The target is the DUF5405 domain-containing protein from Enterobacter.

Target sequence: MKLNIEVGSKYVITGTKFDLVLSEKKTVTDEKSKNFGNEIVSRLGYFSTFDKLVKELCHKEILESEAQSLAELKTHIDDLSIELAEGVNDFLERAQ

Starting binder sequence: SEEEEENLEIGIEILDAIIEQRKEIREELREALEEDEGNSSILRAYISAVGKLISRFRSQRSSVRRRLRRARRRRDDDDDDQ

Co-folded model of the target and the binder:
């Protein structure tokens, strides 16, 4: 079975024979692109373990956060963890 | 089936990673609490919230572990009947 775990609407975790792949989902906003309005998947990195992948995902979300307070940042990162756990649940339900 | 067991094992592995990351963050917050008593109320609230998430994720992991054990028993029973 092919690994595919969606993390919220923004990320997906897949695999190759050797690595875990973290990717970002983006909607094409260039009106002149043949993919305008379509969702594409951009690879962010390759990881040997889920520990490394989860840490990188969290780090990226911290760096890109528009939170205006420590409370908002903490809530955002906690929500990311919940989205990841929900992604696992959804993957396991689809694989059944 | 073997595929079902593999998927459940992957789920457990990811939940393990999430739980470990949350535990590391909680420890960092505890260290900050020891060094900055002026912010102790806010830091205690953060520590409590992370603890609740860890409990939630551990419960989810336990549920997946039980599903894995059940899947393994079904395969063993099918093999014995064959």
């Amino acid at each position: 079975m092919k690994l595919n775990i969606e993390v919220g609407s923004k990320y997906v975790i897949t695999g190759t024979k050797f690595d875990l792949v973290l990717s970002e989902k983006k909607t094409v906003t260039d009106e002149k692109s043949k993919n305008f309005g379509n969702e594409i998947v951009s690879r962010l990195g390759y990881f040997s373990t889920f520990d490394k992948l989860v840490k990188e995902l969290c780090h990226k979300e911290i760096l890109e956060s528009e939170a205006q307070s420590l409370a908002e940042l903490k809530t955002h990162i906690d929500d990311l963890s919940i989205e990841l756990a929900e992604g696992v649940n959804d993957f396991l339900e689809r694989a059944q | 089936s073997e595929e079902e067991e593999e998927n459940l094992e992957i789920g457990i592995e990811i939940l393990d990673a999430i739980i470990e990351q949350r535990k590391e963050i909680r420890e960092e917050l505890r260290e900050a609490l020891e060094e900055d008593e002026g912010n102790s109320s806010i830091l205690r609230a953060y520590i409590s919230a992370v603890g609740k998430l860890i409990s939630r994720f551990r419960s989810q992991r336990s549920s997946v572990r039980r599903r894995l054990r059940r899947a393994r028993r079904r395969r063993d029973d099918d093999d014995d009947d064959q």

All structures and outcomes here are computed predictions, untested by experiment.

Does mutating the binder's glutamate 3 to tryptophan, arginine 22 to asparagine and valine 64 to arginine weaken binding? On the target, Glu3 hydrogen-bonds to Met1's backbone, Arg22 forms a salt bridge with Asp78, and Val64 touches Leu92.

Prediction: Yes, binding is far weaker, with no reliable pose. Placing a charge against leucine may contribute. The starting design remains the baseline.

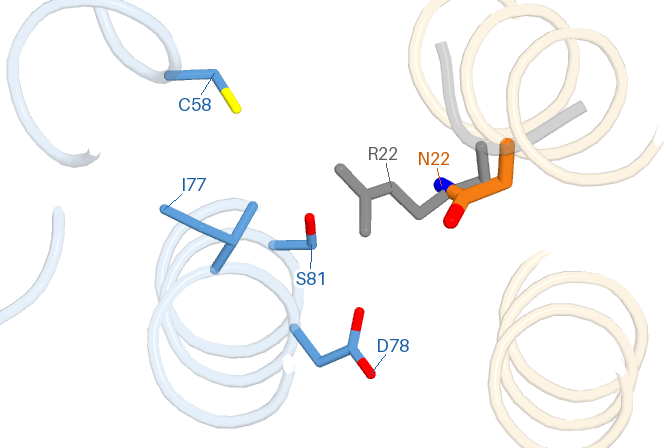
Arginine 22 to asparagine, overlaid on the baseline pose (old side chain gray, new orange), with target Asp78 and Ser81 in blue. These views use one predicted model apiece and draw its polar contacts as dashes; the description keeps to bonds found in a majority of the models.

Does changing asparagine 7 to tryptophan, glutamate 13 to leucine and arginine 67 to tyrosine destabilize the association? Asn7 meets target Phe91 and Ala95, Glu13 meets target Phe50, and Arg67 grazes target Leu92.

Prediction: Yes, it becomes much less stable. No convincing complex forms, perhaps because tryptophan crowds its site.

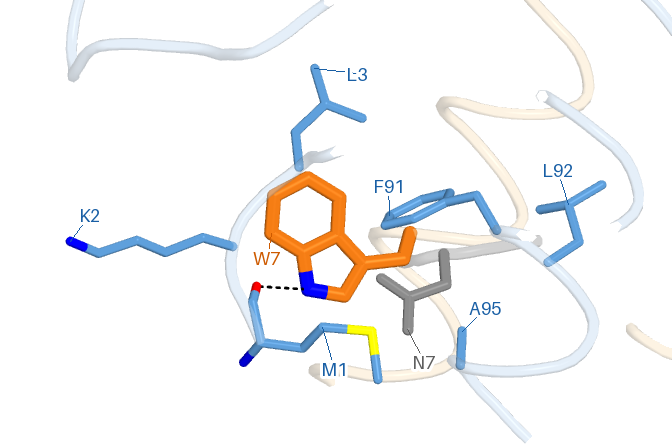
Asparagine 7 to tryptophan, near target Phe91 and Ala95.

Should I worry about asparagine 7 to arginine, alanine 17 to tyrosine, valine 50 to isoleucine and leucine 53 to tyrosine? Ala17 nestles against target Phe50, Asp51 and Val54, and Leu53 against target Asp78 and Ile82.

Prediction: Yes, binding should worsen sharply. The binder's placement is uncertain; tyrosine may not fit where alanine did.

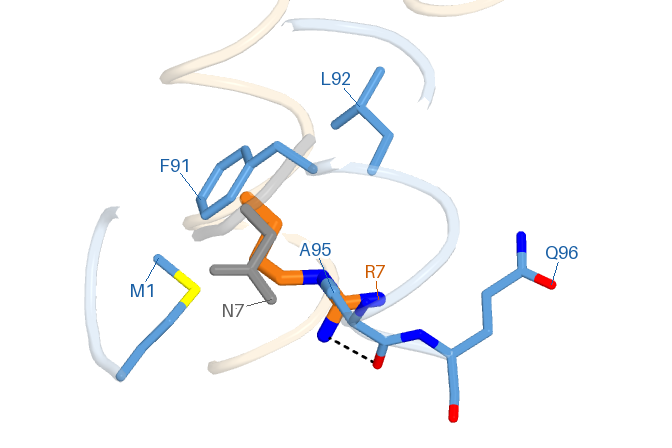
Asparagine 7 to arginine, near target Phe91 and Ala95.

Is binding weaker with alanine 17 to asparagine, tyrosine 46 to glutamine, valine 50 to tryptophan and phenylalanine 57 to leucine? In the binder's second helix, Tyr46 touches target Ala71 and Lys74, while Phe57 covers target Ser81, Ile82 and Ala85.

Prediction: Yes, far weaker, without a dependable pose. Losing both aromatic rings may cost packing.

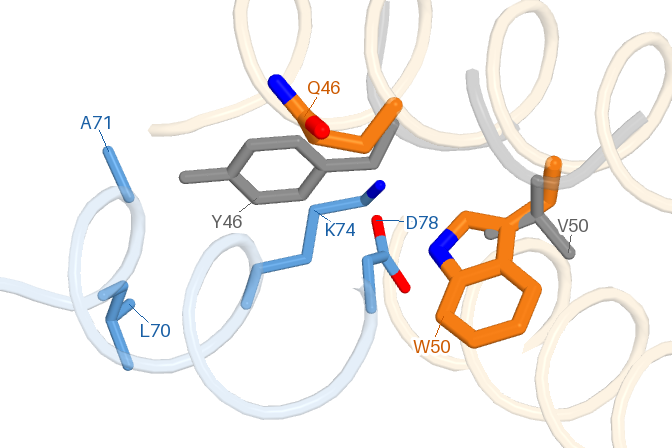
Tyrosine 46 to glutamine and valine 50 to tryptophan, overlaid on the baseline pose near target Ala71 and Lys74.

Do alanine 17 to asparagine and isoleucine 18 to valine make the complex less stable? Ile18, in the binder's first helix, rests on target Leu84 and Ala85.

Prediction: Yes, much less stable, with no clear docking. Burying a polar amide while shortening its hydrophobic neighbour is plausibly costly.

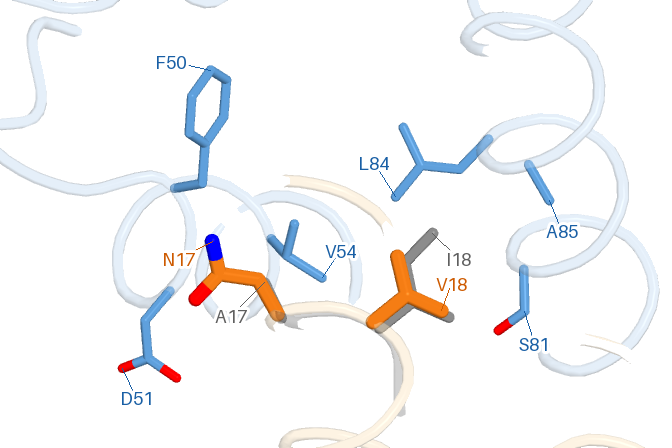
Alanine 17 to asparagine and isoleucine 18 to valine, near target Val54 and Leu84.

Might isoleucine 14 to leucine, tyrosine 46 to leucine and valine 64 to isoleucine wreck binding? Ile14 contacts target Phe50, Leu84 and Val88, and Tyr46 hydrogen-bonds to target Ala71's backbone.

Prediction: No, binding should improve greatly, and this mutant becomes the baseline. Leu14 trades target Leu84 for Ile5. Leu46 keeps its packing without the hydrogen bond, Ile64 stays on target Leu92, and binder Gln60 gains a hydrogen bond to target Asn89. Better hydrophobic fit is plausible, though no single mutation can be credited.

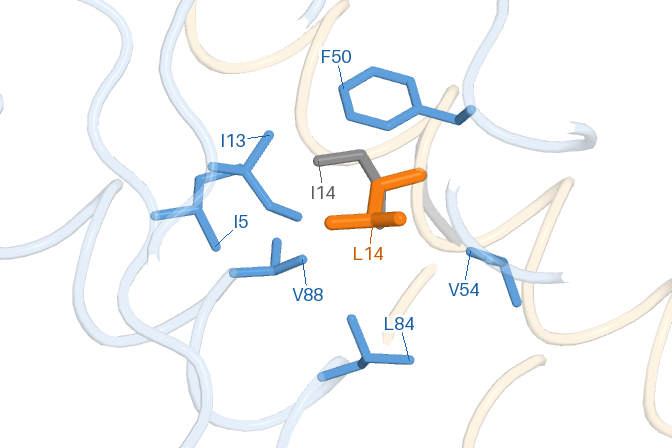
Isoleucine 14 to leucine, among target Ile5, Phe50 and Val88.

Do isoleucine 10 to phenylalanine, leucine 14 to methionine and arginine 22 to histidine weaken binding? Ile10 touches target Met1 and shares target Phe50 with Leu14.

Prediction: Yes, greatly, leaving no trustworthy pose. Bulkier or longer side chains may disturb packing around target Phe50.

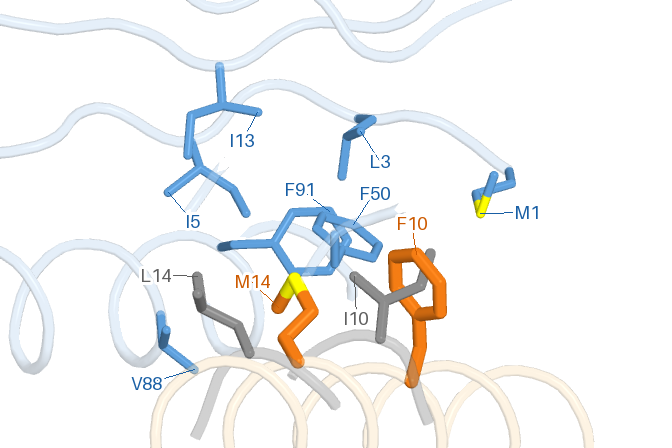
Isoleucine 10 to phenylalanine and leucine 14 to methionine, around target Phe50.

Is the association less stable with arginine 22 to leucine, leucine 29 to alanine and arginine 67 to alanine? Arg22 pairs with target Asp78; the others only brush the target.

Prediction: Yes, far less stable, and the pose is unresolved. Leucine cannot make polar bonds at position 22, which may matter.

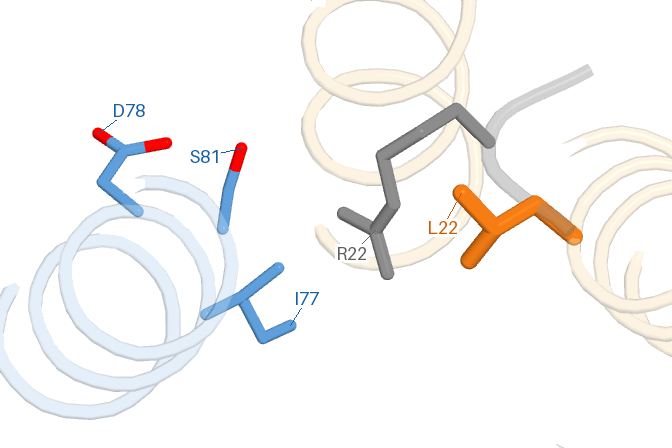
Arginine 22 to leucine, near target Ile77, Asp78 and Ser81.

Should asparagine 7 to tyrosine, leucine 8 to valine and valine 50 to phenylalanine worry me? The originals respectively touch target Phe91, Leu92 and, faintly, Asp78.

Prediction: Yes, expect much poorer binding and no settled pose. The rings may crowd the interface while valine falls short.

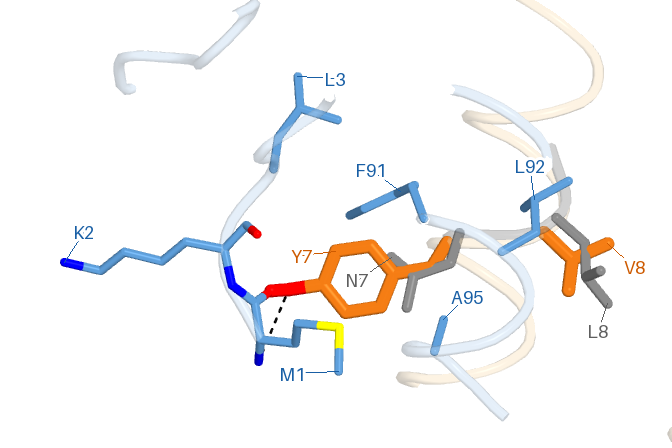
Asparagine 7 to tyrosine and leucine 8 to valine, near target Phe91 and Leu92.

Do glutamate 13 to serine and arginine 22 to methionine make a weaker binder? The old residues engage target Phe50 and Asp78, respectively.

Prediction: Yes, much weaker. Ser13 still touches target Phe50, but Met22 loses the salt bridge and only skims the surface. Binder Leu15 and Ile18 leave target Ala85 as Ala17 and Ile18 gain target Val54, suggesting the helix shifts without its polar anchor.

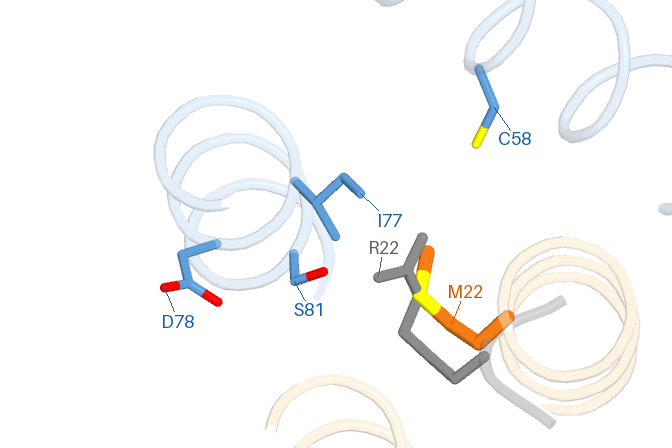
Arginine 22 to methionine, near target Cys58, Asp78 and Ser81.

Do isoleucine 10 to glutamate and leucine 14 to isoleucine destabilize the complex? Both old residues lie against target Phe50.

Prediction: Yes, severely, and no reliable pose remains. The starting design docks with Ile14, so charge in this hydrophobic patch is the likelier reason the pose is lost.

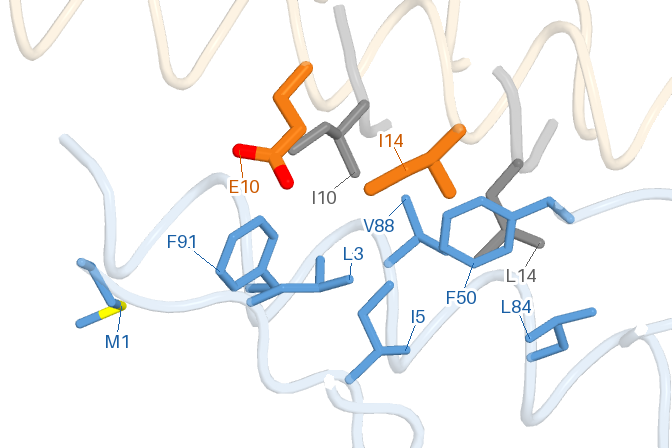
Isoleucine 10 to glutamate and leucine 14 to isoleucine, near target Leu3 and Phe50.

Could asparagine 7 to aspartate, isoleucine 10 to alanine, arginine 22 to tryptophan and isoleucine 64 to leucine ruin binding? Their target partners include Phe91, Phe50, Asp78 and Leu92, respectively.

Prediction: Yes, binding should deteriorate greatly, with placement unclear. Alanine may leave a gap and tryptophan may clash.

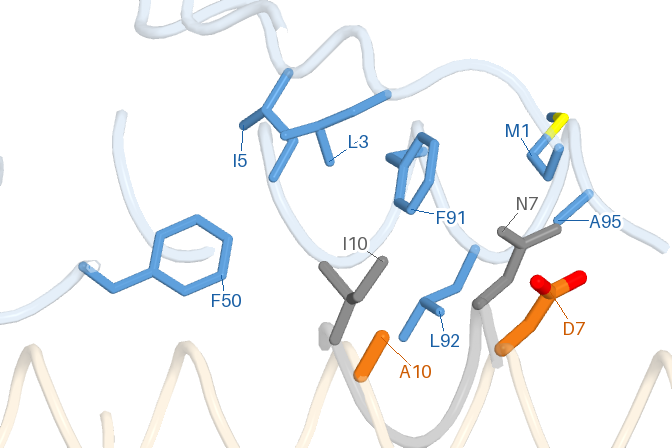
Asparagine 7 to aspartate and isoleucine 10 to alanine, near target Phe50 and Phe91.

Does binding weaken with leucine 8 to isoleucine, glutamate 13 to tyrosine, leucine 53 to serine and phenylalanine 57 to alanine? Binder Leu53 and Phe57 both cover target Ile82.

Prediction: Yes, drastically, with no credible complex. The two small replacements probably strip packing from the second helix.

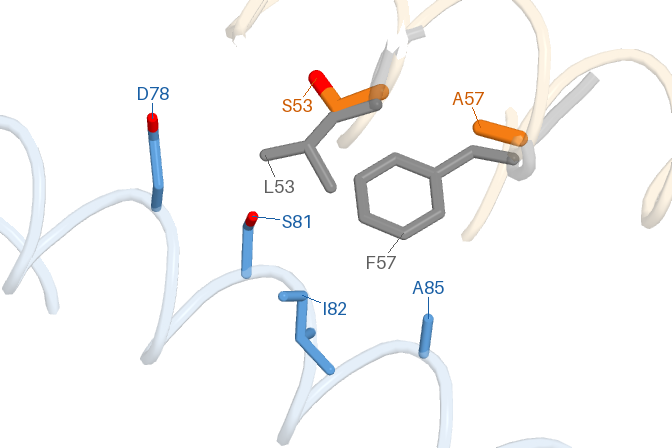
Leucine 53 to serine and phenylalanine 57 to alanine, overlaid on the baseline pose near target Ile82.

Does stability fall with glutamate 3 to tyrosine, leucine 14 to methionine, phenylalanine 57 to valine and arginine 67 to alanine? Leu14 and Phe57 meet target Val88 and Ile82, respectively; the others make only glancing contact.

Prediction: Yes, steeply, and docking is uncertain. Reshaping the two well-packed residues is the likelier cause.

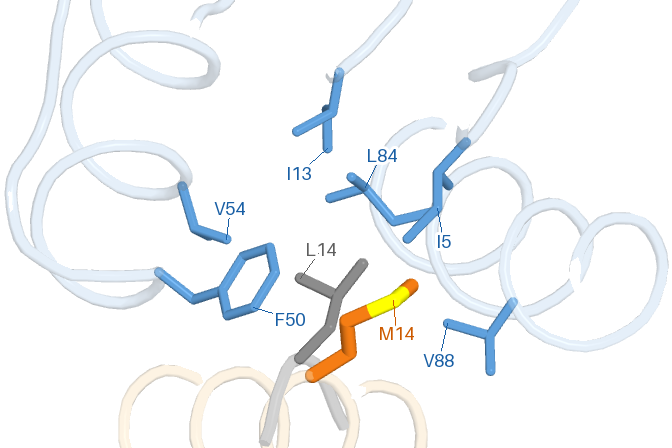
Leucine 14 to methionine, overlaid on the baseline pose among target Ile5, Phe50 and Val88.

Should I be wary of glutamate 6 to lysine, glutamine 21 to valine and arginine 56 to tryptophan? Glu6 grazes target Met1, Gln21 touches target Val54, and Arg56 pairs with target Glu86.

Prediction: Yes, binding should be far worse, with no firm pose. Losing that salt bridge may contribute.

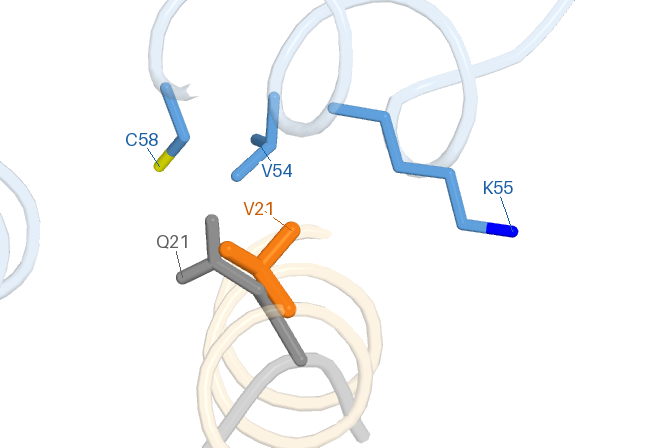
Glutamine 21 to valine, near target Val54, Lys55 and Cys58.

Do glutamine 21 to phenylalanine, arginine 22 to glutamine, glutamate 24 to aspartate and alanine 49 to serine weaken binding? Gln21 meets target Val54 and Arg22 target Asp78; the others scarcely engage.

Prediction: No, binding is stronger, making this mutant the baseline. Phe21 spans target Val54, Cys58 and Ile77, and Gln22 hydrogen-bonds to target Ser81. Asp24 and Ser49 make only light contact. Broader packing and the new hydrogen bond may together outweigh the lost salt bridge.

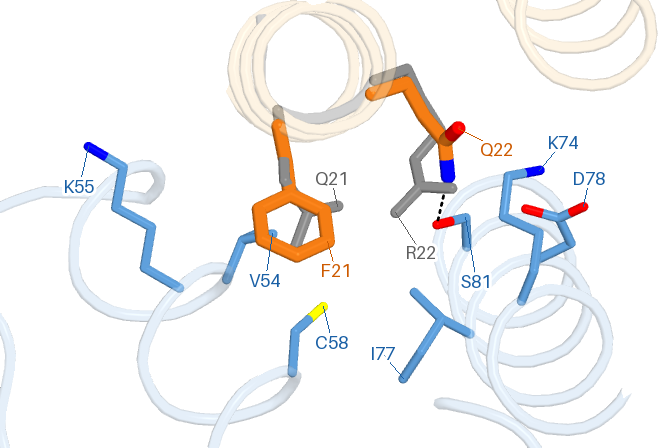
Glutamine 21 to phenylalanine and arginine 22 to glutamine, near target Val54, Ile77 and Ser81.

Do isoleucine 10 to valine, glutamate 13 to valine and isoleucine 18 to tryptophan loosen the association? The first two touch target Phe50; Ile18 sits on target Ser81, Leu84 and Ala85.

Prediction: Yes, it is far less stable. Trp18 reaches target Val54, Cys58 and Leu80 and hydrogen-bonds to Ser81. However, binder Val10, Leu15, Ala17 and Phe21 lose target Leu3, Ala85, Val54 and Ile77, respectively. The large ring may gain contacts at its neighbours' expense.

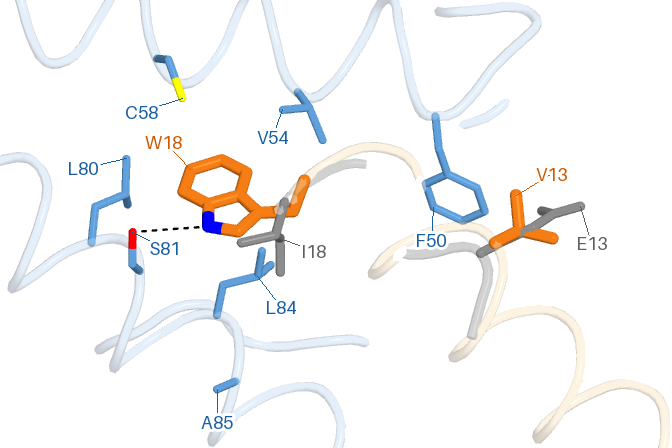
Isoleucine 18 to tryptophan and glutamate 13 to valine, near target Phe50, Val54 and Leu84.

Should I worry about isoleucine 42 to methionine and valine 50 to threonine? Ile42 hardly reaches target Ala71, and Val50 leans on target Lys74.

Prediction: No, binding should improve, and this mutant becomes the baseline. Met42 reaches target Leu70. Thr50 keeps valine's packing and hydrogen-bonds to target Lys74, as binder Gln22 now does too. Methionine's length and threonine's hydroxyl may both help.

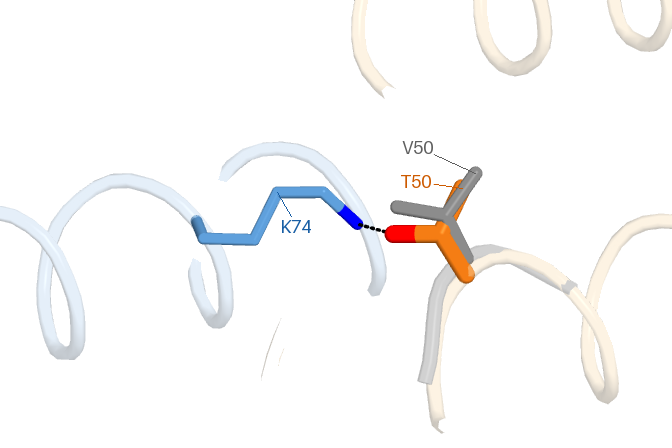
Valine 50 to threonine, beside target Lys74.

Do glycine 11 to phenylalanine, alanine 17 to asparagine and phenylalanine 57 to glutamine weaken binding? Gly11 brushes target Val88, while Ala17 and Phe57 rest on target Val54 and Ile82, respectively.

Prediction: Yes, greatly, with no dependable pose, so the baseline stands. Crowding and buried polar groups are both possible causes.

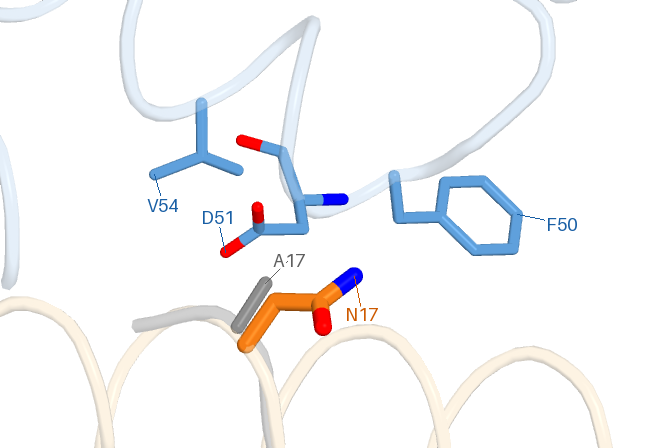
Alanine 17 to asparagine, near target Phe50, Asp51 and Val54.

The best design carries Leu14, Phe21, Gln22, Asp24, Met42, Leu46, Ser49, Thr50 and Ile64. It has a confidently modelled interface and is predicted to bind far better than the start.

Final sequence: SEEEEENLEIGIELLDAIIEFQKDIREELREALEEDEGNSSMLRALISSTGKLISRFRSQRSSIRRRLRRARRRRDDDDDDQ

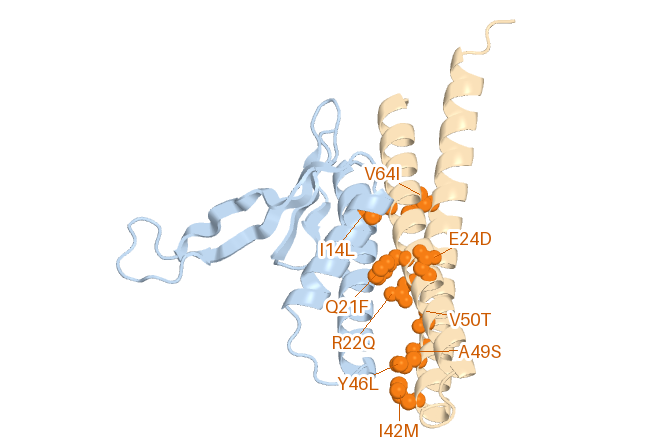
The final complex, with the target pale blue, the binder pale orange and mutated side chains as orange spheres.

The predictions favor a closely fitted hydrophobic face on the binder's first helix: aliphatic Ile10 and Leu14 around target Phe50, small Ala17, medium-sized Ile18, and aromatic Phe21 across target Val54, Cys58 and Ile77. On the second helix, they favor Met42, Leu46, Leu53, Phe57 and Ile64, lining the target from Leu70 to Leu92. Polar groups suit places with partners: binder Gln22 with target Lys74, Asp78 and Ser81, Thr50 with target Lys74, Arg56 with target Glu86, and Gln60 with target Asn89.

The predictions disfavor bulk at binder positions 7, 17 and 18, charge at 10, hydrophobic replacements at 22 and smaller residues at 57. Because every mutant combines mutations, these preferences remain inferences.